Engineer: One lysine stands out on this helical site, a positive charge among leucines. The target is the flagellar biosynthesis protein FlgN from Pseudoalteromonas, possibly just one domain of it.

Target sequence: MDDLANVSHVIDLLNEQKGNLAQLSLVLTNELAAISSRNADSLTDSATTKLDILKKVQNVDKRLAHYGLAKMIQSVTEVDELIKEVKDELAACQKQNDINAHAAHQTHVAVNKVKDILLGSKLSLTYDKKGAATGNSTLGKGIKA

Starting minibinder: MNVGIFFFFIVTIKIDIYVILYALEQNDSPEAKKRLKKKVKKFLKEIKEDVEGNEDLQEELEKLEEEVEEAFEEIDNQ

Modelled complex:
Amino acid sequence: MDDLANVSHVIDLLNEQKGNLAQLSLVLTNELAAISSRNADSLTDSATTKLDILKKVQNVDKRLAHYGLAKMIQSVTEVDELIKEVKDELAACQKQNDINAHAAHQTHVAVNKVKDILLGSKLSLTYDKKGAATGNSTLGKGIKA
Amino acid sequence: MNVGIFFFFIVTIKIDIYVILYALEQNDSPEAKKRLKKKVKKFLKEIKEDVEGNEDLQEELEKLEEEVEEAFEEIDNQ
């Protein structure tokens, strides 16, 4: 087993992933600005750039899965530190992503207000007329969606 | 695939759907909408291949795929 080559490849991949996530953080910040301004070109550009970076993140994650990272963390300090840095970058992206999701959802609610009134309340199909939160459920299933 | 990264992707794609459907409502560029739809579908296919063999993640991805298709049908009806 070629342990030195495996450690070197993992370090390279983790540094690449850290860079990918740093770029993603910047794109997510720009996405929030585009959502707030409702500029169609900015929104389309940020969404496209984001997907391209996510593909890079997915590719590196898939390649890292081929290695025994749990053992390397215990025995190789640099791998342990880089994994912590990657986790920190991912957490920053997740925090910004949650902010962006909330901003986008607020835009959706404002637009759909009229449509929901015209189409009737579909939510009444998902709630028991008596307040299912106090009873057992049944089901709604309604729909199930 | 890392579970945290997977669910980050799920949320990210939901943002893209909201962007396409609702923040771009006044955008009269159907080519931009088609291009973004195509990129989202391609990314979903790649994730689906990557989570093959993980039943829990496959179920979450199937839920997202249904939401994406419903959103794209709504876009096409505008």
């Amino acid at each position: 087993m070629d342990d030195l080559a495996n450690v070197s490849h993992v370090i390279d991949l983790l540094n690449e992933q850290k860079g990918n996530l740093a770029q993603l953080s910047l794109v997510l910040t720009n996405e929030l600005a585009a959502i707030s301004s409702r500029n169609a070109d900015s929104l389309t550009d940020s969404a496209t750039t984001k997907l391209d970076i996510l593909k890079k993140v997915q590719n590196v994650d898939k390649r890292l899965a081929h290695y025994g990272l749990a053992k390397m963390i215990q025995s190789v300090t640099e791998v342990d530190e880089l994994i912590k840095e990657v986790k920190d970058e991912l957490a920053a992206c997740q925090k910004q992503n949650d902010i962006n999701a909330h901003a986008a959802h607020q835009t959706h609610v404002a637009v759909n207000k009229v449509k929901d009134i015209l189409l009737g309340s579909k939510l009444s199909l998902t709630y028991d007329k008596k307040g299912a939160a106090t009873g057992n459920s049944t089901l709604g299933k309604g729909i199930k969606a | 695939m890392n579970v945290g990264i997977f669910f980050f992707f799920i949320v990210t794609i939901k943002i893209d759907i909201y962007v396409i459907l609702y923040a771009l409502e006044q955008n009269d560029s159907p080519e931009a909408k088609k291009r973004l739809k195509k990129k989202v579908k391609k990314f979903l296919k790649e994730i689906k291949e990557d989570v093959e063999g993980n039943e829990d993640l496959q179920e979450e991805l199937e839920k997202l795929e249904e939401e994406v298709e419903e959103a794209f049908e709504e876009i096409d009806n505008q």

Analyst: That is the target's Lys50, which pairs with the binder's Asp16. Every structure and binding effect here is computed, not measured.

Engineer: What happens with the binder's Tyr18 to Phe and Lys42 to Leu?

Analyst: Predicted affinity falls. On the first helix, Phe18 gains contacts that Tyr lacks, with the target's Ala104, Val109, Val114 and Leu118. On the second, Leu42 removes a like charge near the target's Lys55. Both look helpful, but the pose shifts and the binder's Leu36 leaves the target's Ala47.

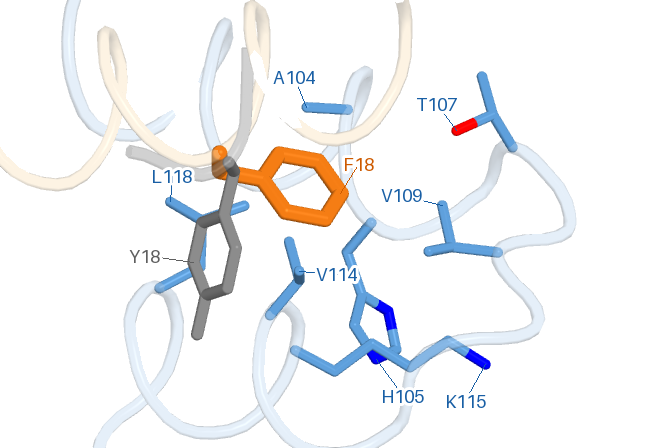
Tyr18 to Phe near the target's Ala104, Val114 and Leu118, with the old side chain gray, the new orange and target residues blue. Each close-up shows one of several predicted models, with close polar atoms joined by dashes; a bond that most other predictions lack is treated as absent in the text.

Engineer: And Met1 to Ala with Lys39 to Leu?

Analyst: The pair is predicted to be damaging, with no reliable placement. The terminal Met1 only grazes the target, but Lys39, on the second helix, rests on the target's Thr48 and forms a salt bridge with Asp52, which leucine cannot do.

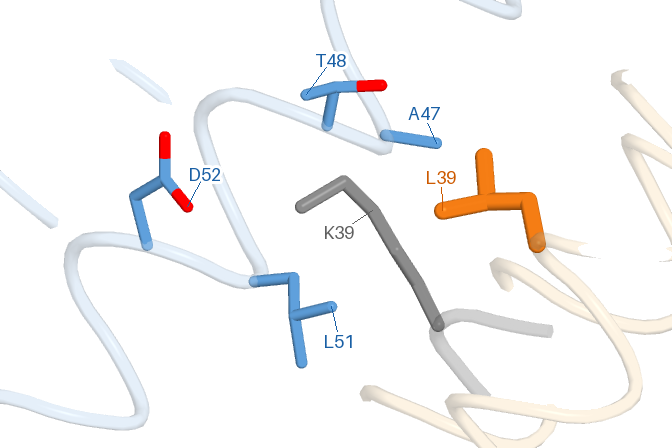
Lys39 to Leu beside the target's Thr48 and Asp52.

Engineer: How about Ile5 to Glu with Glu46 to Leu?

Analyst: That candidate is far less likely to bind, by the model, and its pose is uncertain. Ile5, early in the first helix, lies against the target's Leu90 and Asp61, where an acid would plausibly be repelled. Leu46, on the second helix, also forfeits a salt bridge to the target's Lys55.

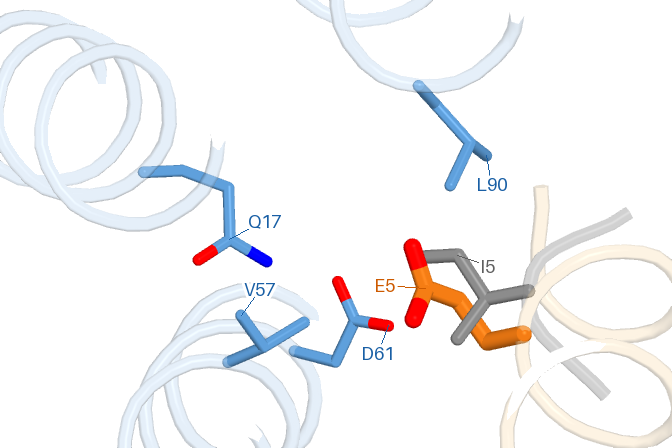
Ile5 to Glu near the target's Asp61 and Leu90.

Engineer: Thr12 to Val with Asp50 to Ser?

Analyst: Predicted affinity drops. Midway along the first helix, Val12 still touches the target's Lys50 and Leu54 but cannot keep threonine's hydrogen bond to Asn97. On the second, Ser50 trades contact with the target's Lys62 for a backbone hydrogen bond to Gln58. The pose moves too, so the cause is unclear.

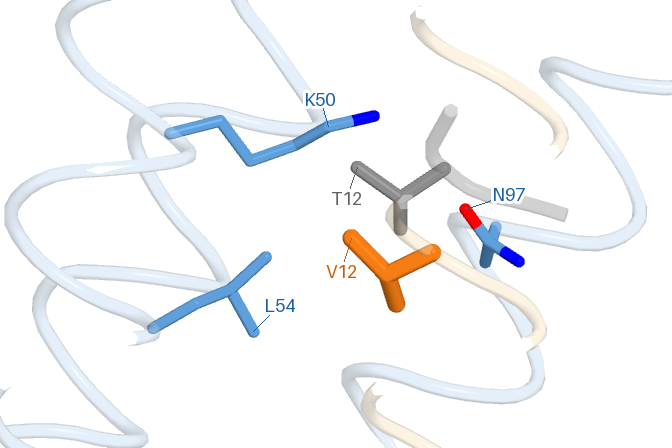
Thr12 to Val among the target's Lys50, Leu54 and Asn97.

Engineer: What about Glu25 to Ala with Glu74 to Lys?

Analyst: By the model, binding is less likely, and no dependable pose emerges. Alanine shortens a loop residue that leans on the target's Val111. Glu74, on the third helix, has no lasting target contact, so the contacts explain little.

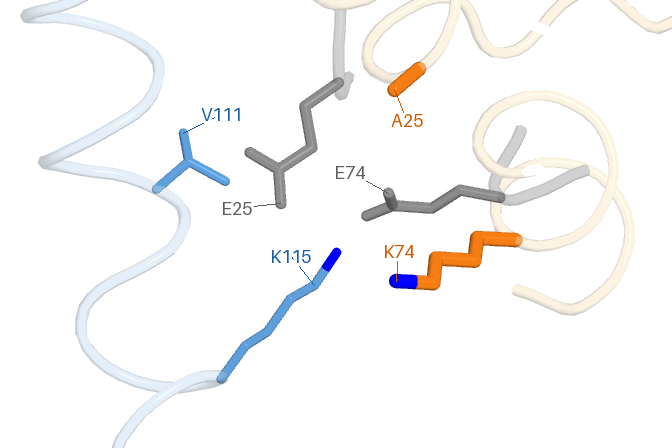
Glu25 to Ala and Glu74 to Lys, laid onto the earlier pose, with the target's Val111 and Lys115.

Engineer: Thr12 to Val with Lys39 to Leu?

Analyst: Together they are predicted to be damaging, and the pose is unresolved. They remove the side chains that bond to the target's Asn97 and Asp52, though either loss might matter more.

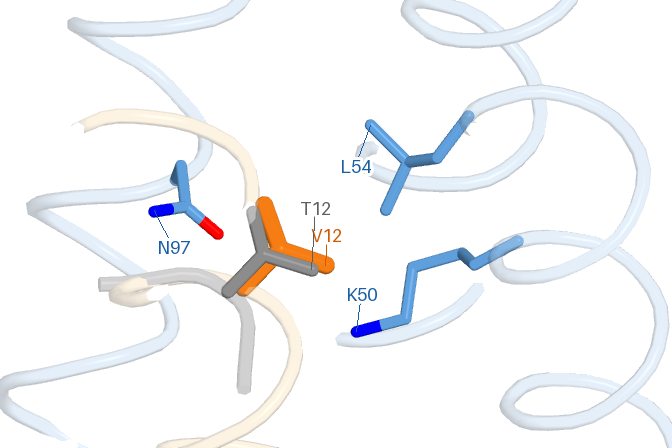
Thr12 to Val beside the target's Lys50, Leu54 and Asn97.

Engineer: Phe8 to Tyr with Phe43 to Tyr?

Analyst: Predicted affinity declines, with no convincing placement. Phe8, on the first helix, nestles among the target's Leu24, Leu28, Leu54 and Cys93. Phe43, on the second, covers the target's Leu51 and Leu54. Hydroxyls may be costly to bury in such oily surroundings.

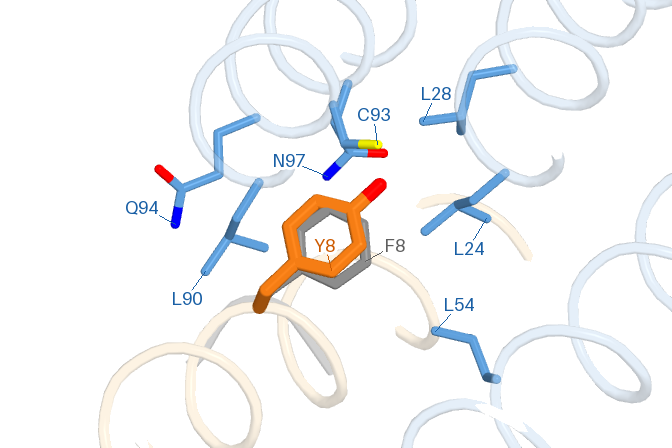
Phe8 to Tyr among the target's Leu24, Leu28, Leu54 and Cys93.

Engineer: Ile5 to Val with Phe43 to Lys?

Analyst: Predicted affinity falls sharply, and the pose is in doubt. Valine has less reach toward the target's Leu90, while lysine puts a charge where a ring covers two leucines. Both probably weaken the hydrophobic seal.

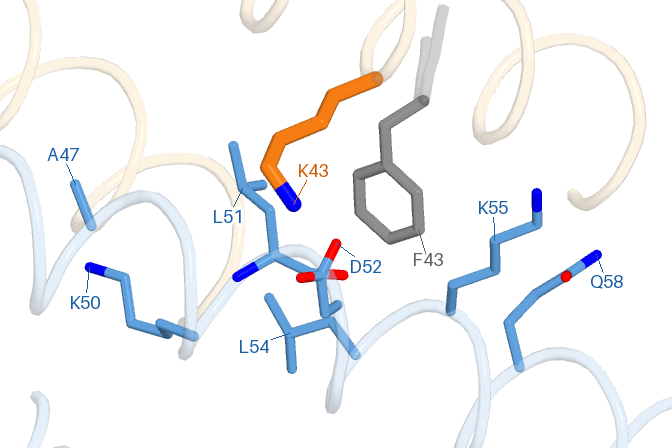
Phe43 to Lys, laid onto the earlier pose, near the target's Leu51, Leu54 and Lys55.

Engineer: Tyr18 to Gln with Glu25 to Ile?

Analyst: This one is less likely to bind, by the model. Neither new residue holds a target contact, so position 25 gives up the target's Val111. In a shifted pose, the binder's Phe9 also loses the target's Val57 and Gln58, despite gaining Leu51.

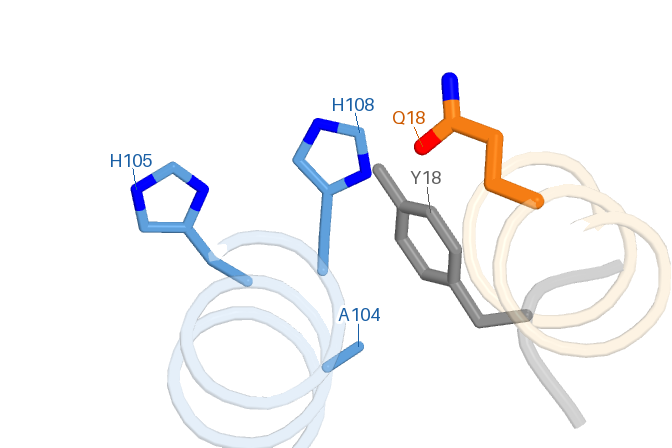
Tyr18 to Gln with the target's Ala104, His105 and His108.

Engineer: Asn2 to His with Phe8 to Leu?

Analyst: The combination is predicted to be damaging, and no pose is trustworthy. Asn2, near the chain's start, hydrogen-bonds to the target's Asp61 through backbone, which histidine might disturb. Leucine shrinks the side chain facing the target's Leu24 and Cys93. Their effects cannot be separated.

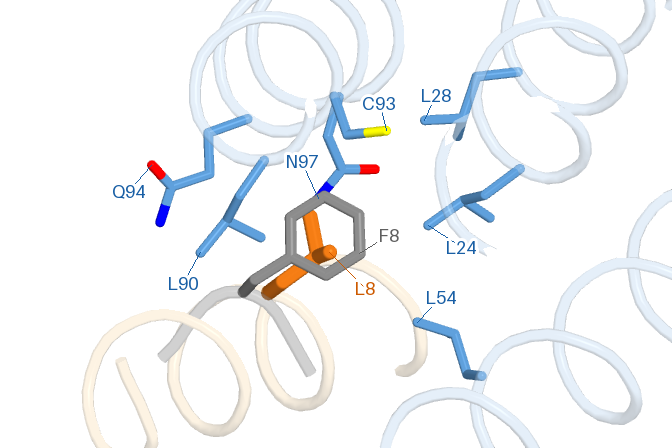
Phe8 to Leu near the target's Leu24, Leu54 and Cys93.

Engineer: Thr12 to Val with Ile15 to His?

Analyst: Predicted affinity rises, and both edits enter the best design so far. On the first helix, Ile15 simply rests on the target's Asn97 and Ala101. His15 keeps Ala101, adds Asn100 and hydrogen-bonds to Glu31, while Val12 sits on Leu54. Since Val12 also appears in two losing candidates, giving that acid a polar partner is the likelier, though unproven, explanation.

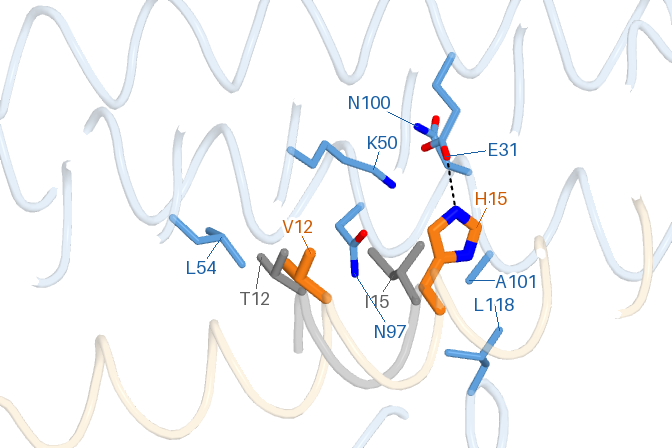
Ile15 to His and Thr12 to Val with the target's Glu31, Leu54, Asn100 and Ala101.

Engineer: From there, Tyr18 to Arg with Lys39 to Leu?

Analyst: They are predicted to be tolerated, with about no change, and are not kept. Arg18 gives up the contacts Tyr18 now makes with the target's Ala104 and His105. Leu39 exchanges the target's Thr48 and Asp52 for Thr44 as the pose shifts. That salt bridge seems dispensable here.

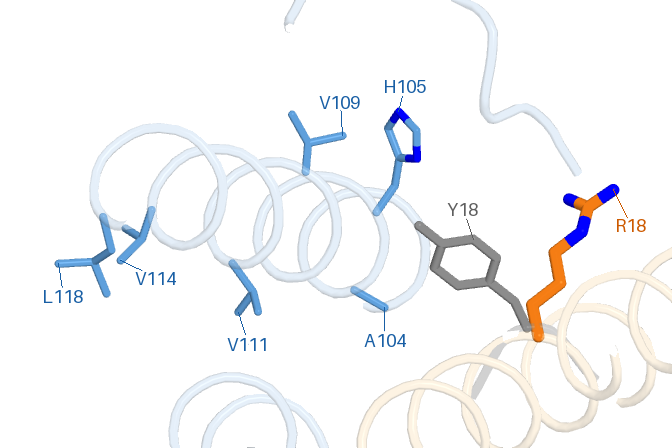
Tyr18 to Arg with the target's Ala104 and His105.

Engineer: Lys42 to Glu with Asp50 to Asn?

Analyst: Binding becomes much less likely, by the model. In the best design so far, the binder's Asp50 hydrogen-bonds to the target's Gln58 and pairs with Lys62. Neutral Asn50 merely touches Gln58, and Glu42 finds no partner. The pose shifts, also costing the binder's Lys39 its salt bridge.

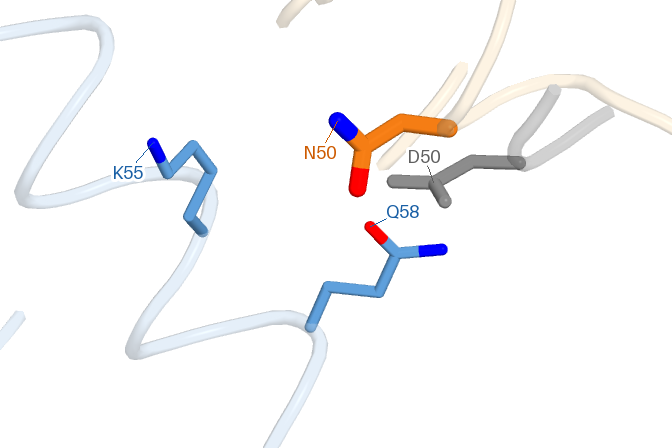
Asp50 to Asn near the target's Lys55 and Gln58, with the old binder laid onto the new pose.

Engineer: Phe7 to Arg with Asp50 to Ala?

Analyst: These are predicted to be severely damaging. Position 7, on the first helix, has no stable target contact either way. Ala50 loses both polar links, and the binder docks differently. Ser, Asn and Ala here all accompany losses, suggesting the charge matters, though none comes alone.

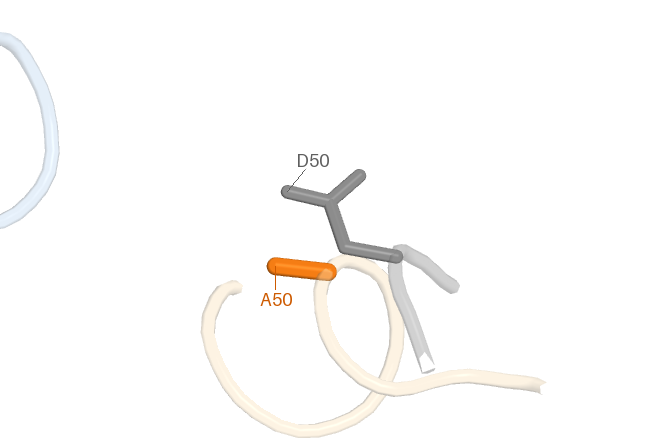
Asp50 to Ala, with the old binder laid onto the new pose and no target residue close enough to draw.

Engineer: Phe8 to Leu with Gln26 to Asn?

Analyst: Predicted affinity rises greatly, and both edits carry forward. Leu8 keeps the target's Leu24, Leu90 and Cys93 but drops Gln94. In the loop, Asn26 loses a faint touch on the target's Arg38. The binder's Ile5 gains the target's Leu90, and its Val11 a backbone hydrogen bond to Asn97. The helix may seat better, but Leu8 loses alongside His2, so any benefit seems to depend on context.

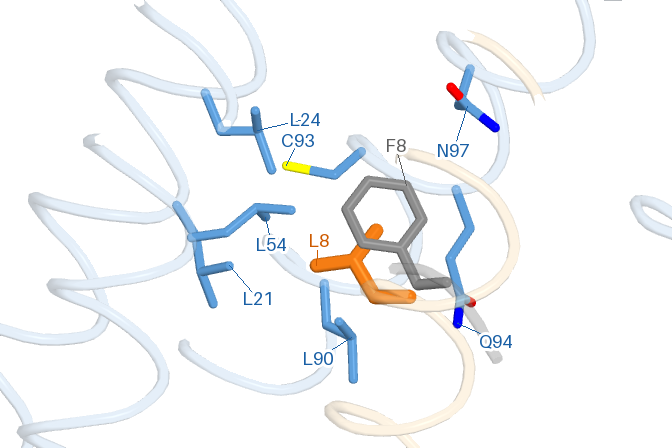
Phe8 to Leu among the target's Leu24, Leu90 and Cys93.

Engineer: Gly4 to Ile with Val12 to Glu?

Analyst: The model makes this candidate far less likely to bind. Ile4, on the first helix, turns a glancing contact with the target's Leu90 into packing, and Glu12 adds bonds to Lys50 and Asn97. Yet the pose shifts, the binder's Leu8 leaves the target's Leu24 and Cys93, and its Asn2 loses Asp61. The added bulk may pry the helix away.

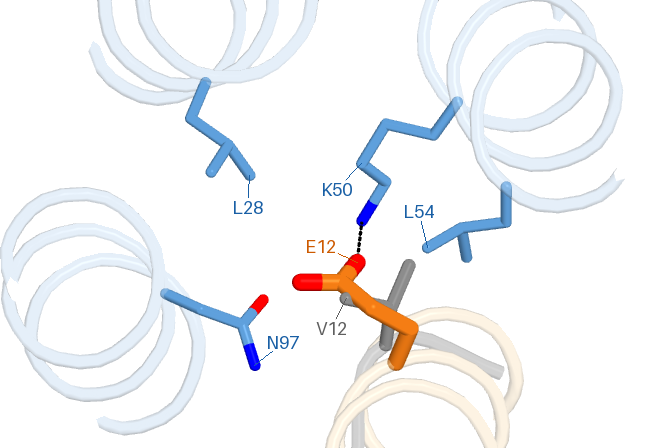
Val12 to Glu beside the target's Lys50, Leu54 and Asn97.

Engineer: Which design comes out best overall?

Analyst: The one carrying Phe8 to Leu, Thr12 to Val, Ile15 to His and Gln26 to Asn. Its predicted affinity is far above the start's, and its modelled interface is confident.

Final sequence: MNVGIFFLFIVVIKHDIYVILYALENNDSPEAKKRLKKKVKKFLKEIKEDVEGNEDLQEELEKLEEEVEEAFEEIDNQ

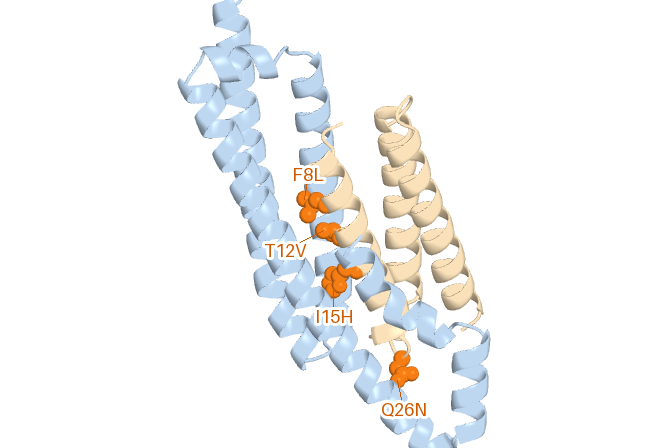
The final complex, with the target pale blue, the binder pale orange and the changed side chains as orange spheres.

Engineer: So what does this target want from a binder?

Analyst: The predictions favor a hydrophobic core of the binder's Ile5, Leu8, Phe9, Val12 and Phe43 against the target's Leu24, Leu51, Leu54, Val57 and Leu90. Around it, they favor His15 for the target's Glu31, and acids at binder positions 16, 46 and 50 for the target's Lys50, Lys55 and Lys62. With the caveat that every edit comes paired, they disfavor charges or tyrosine hydroxyls in that core, extra bulk at binder positions 4 and 12, and neutralizing the binder's Asp50.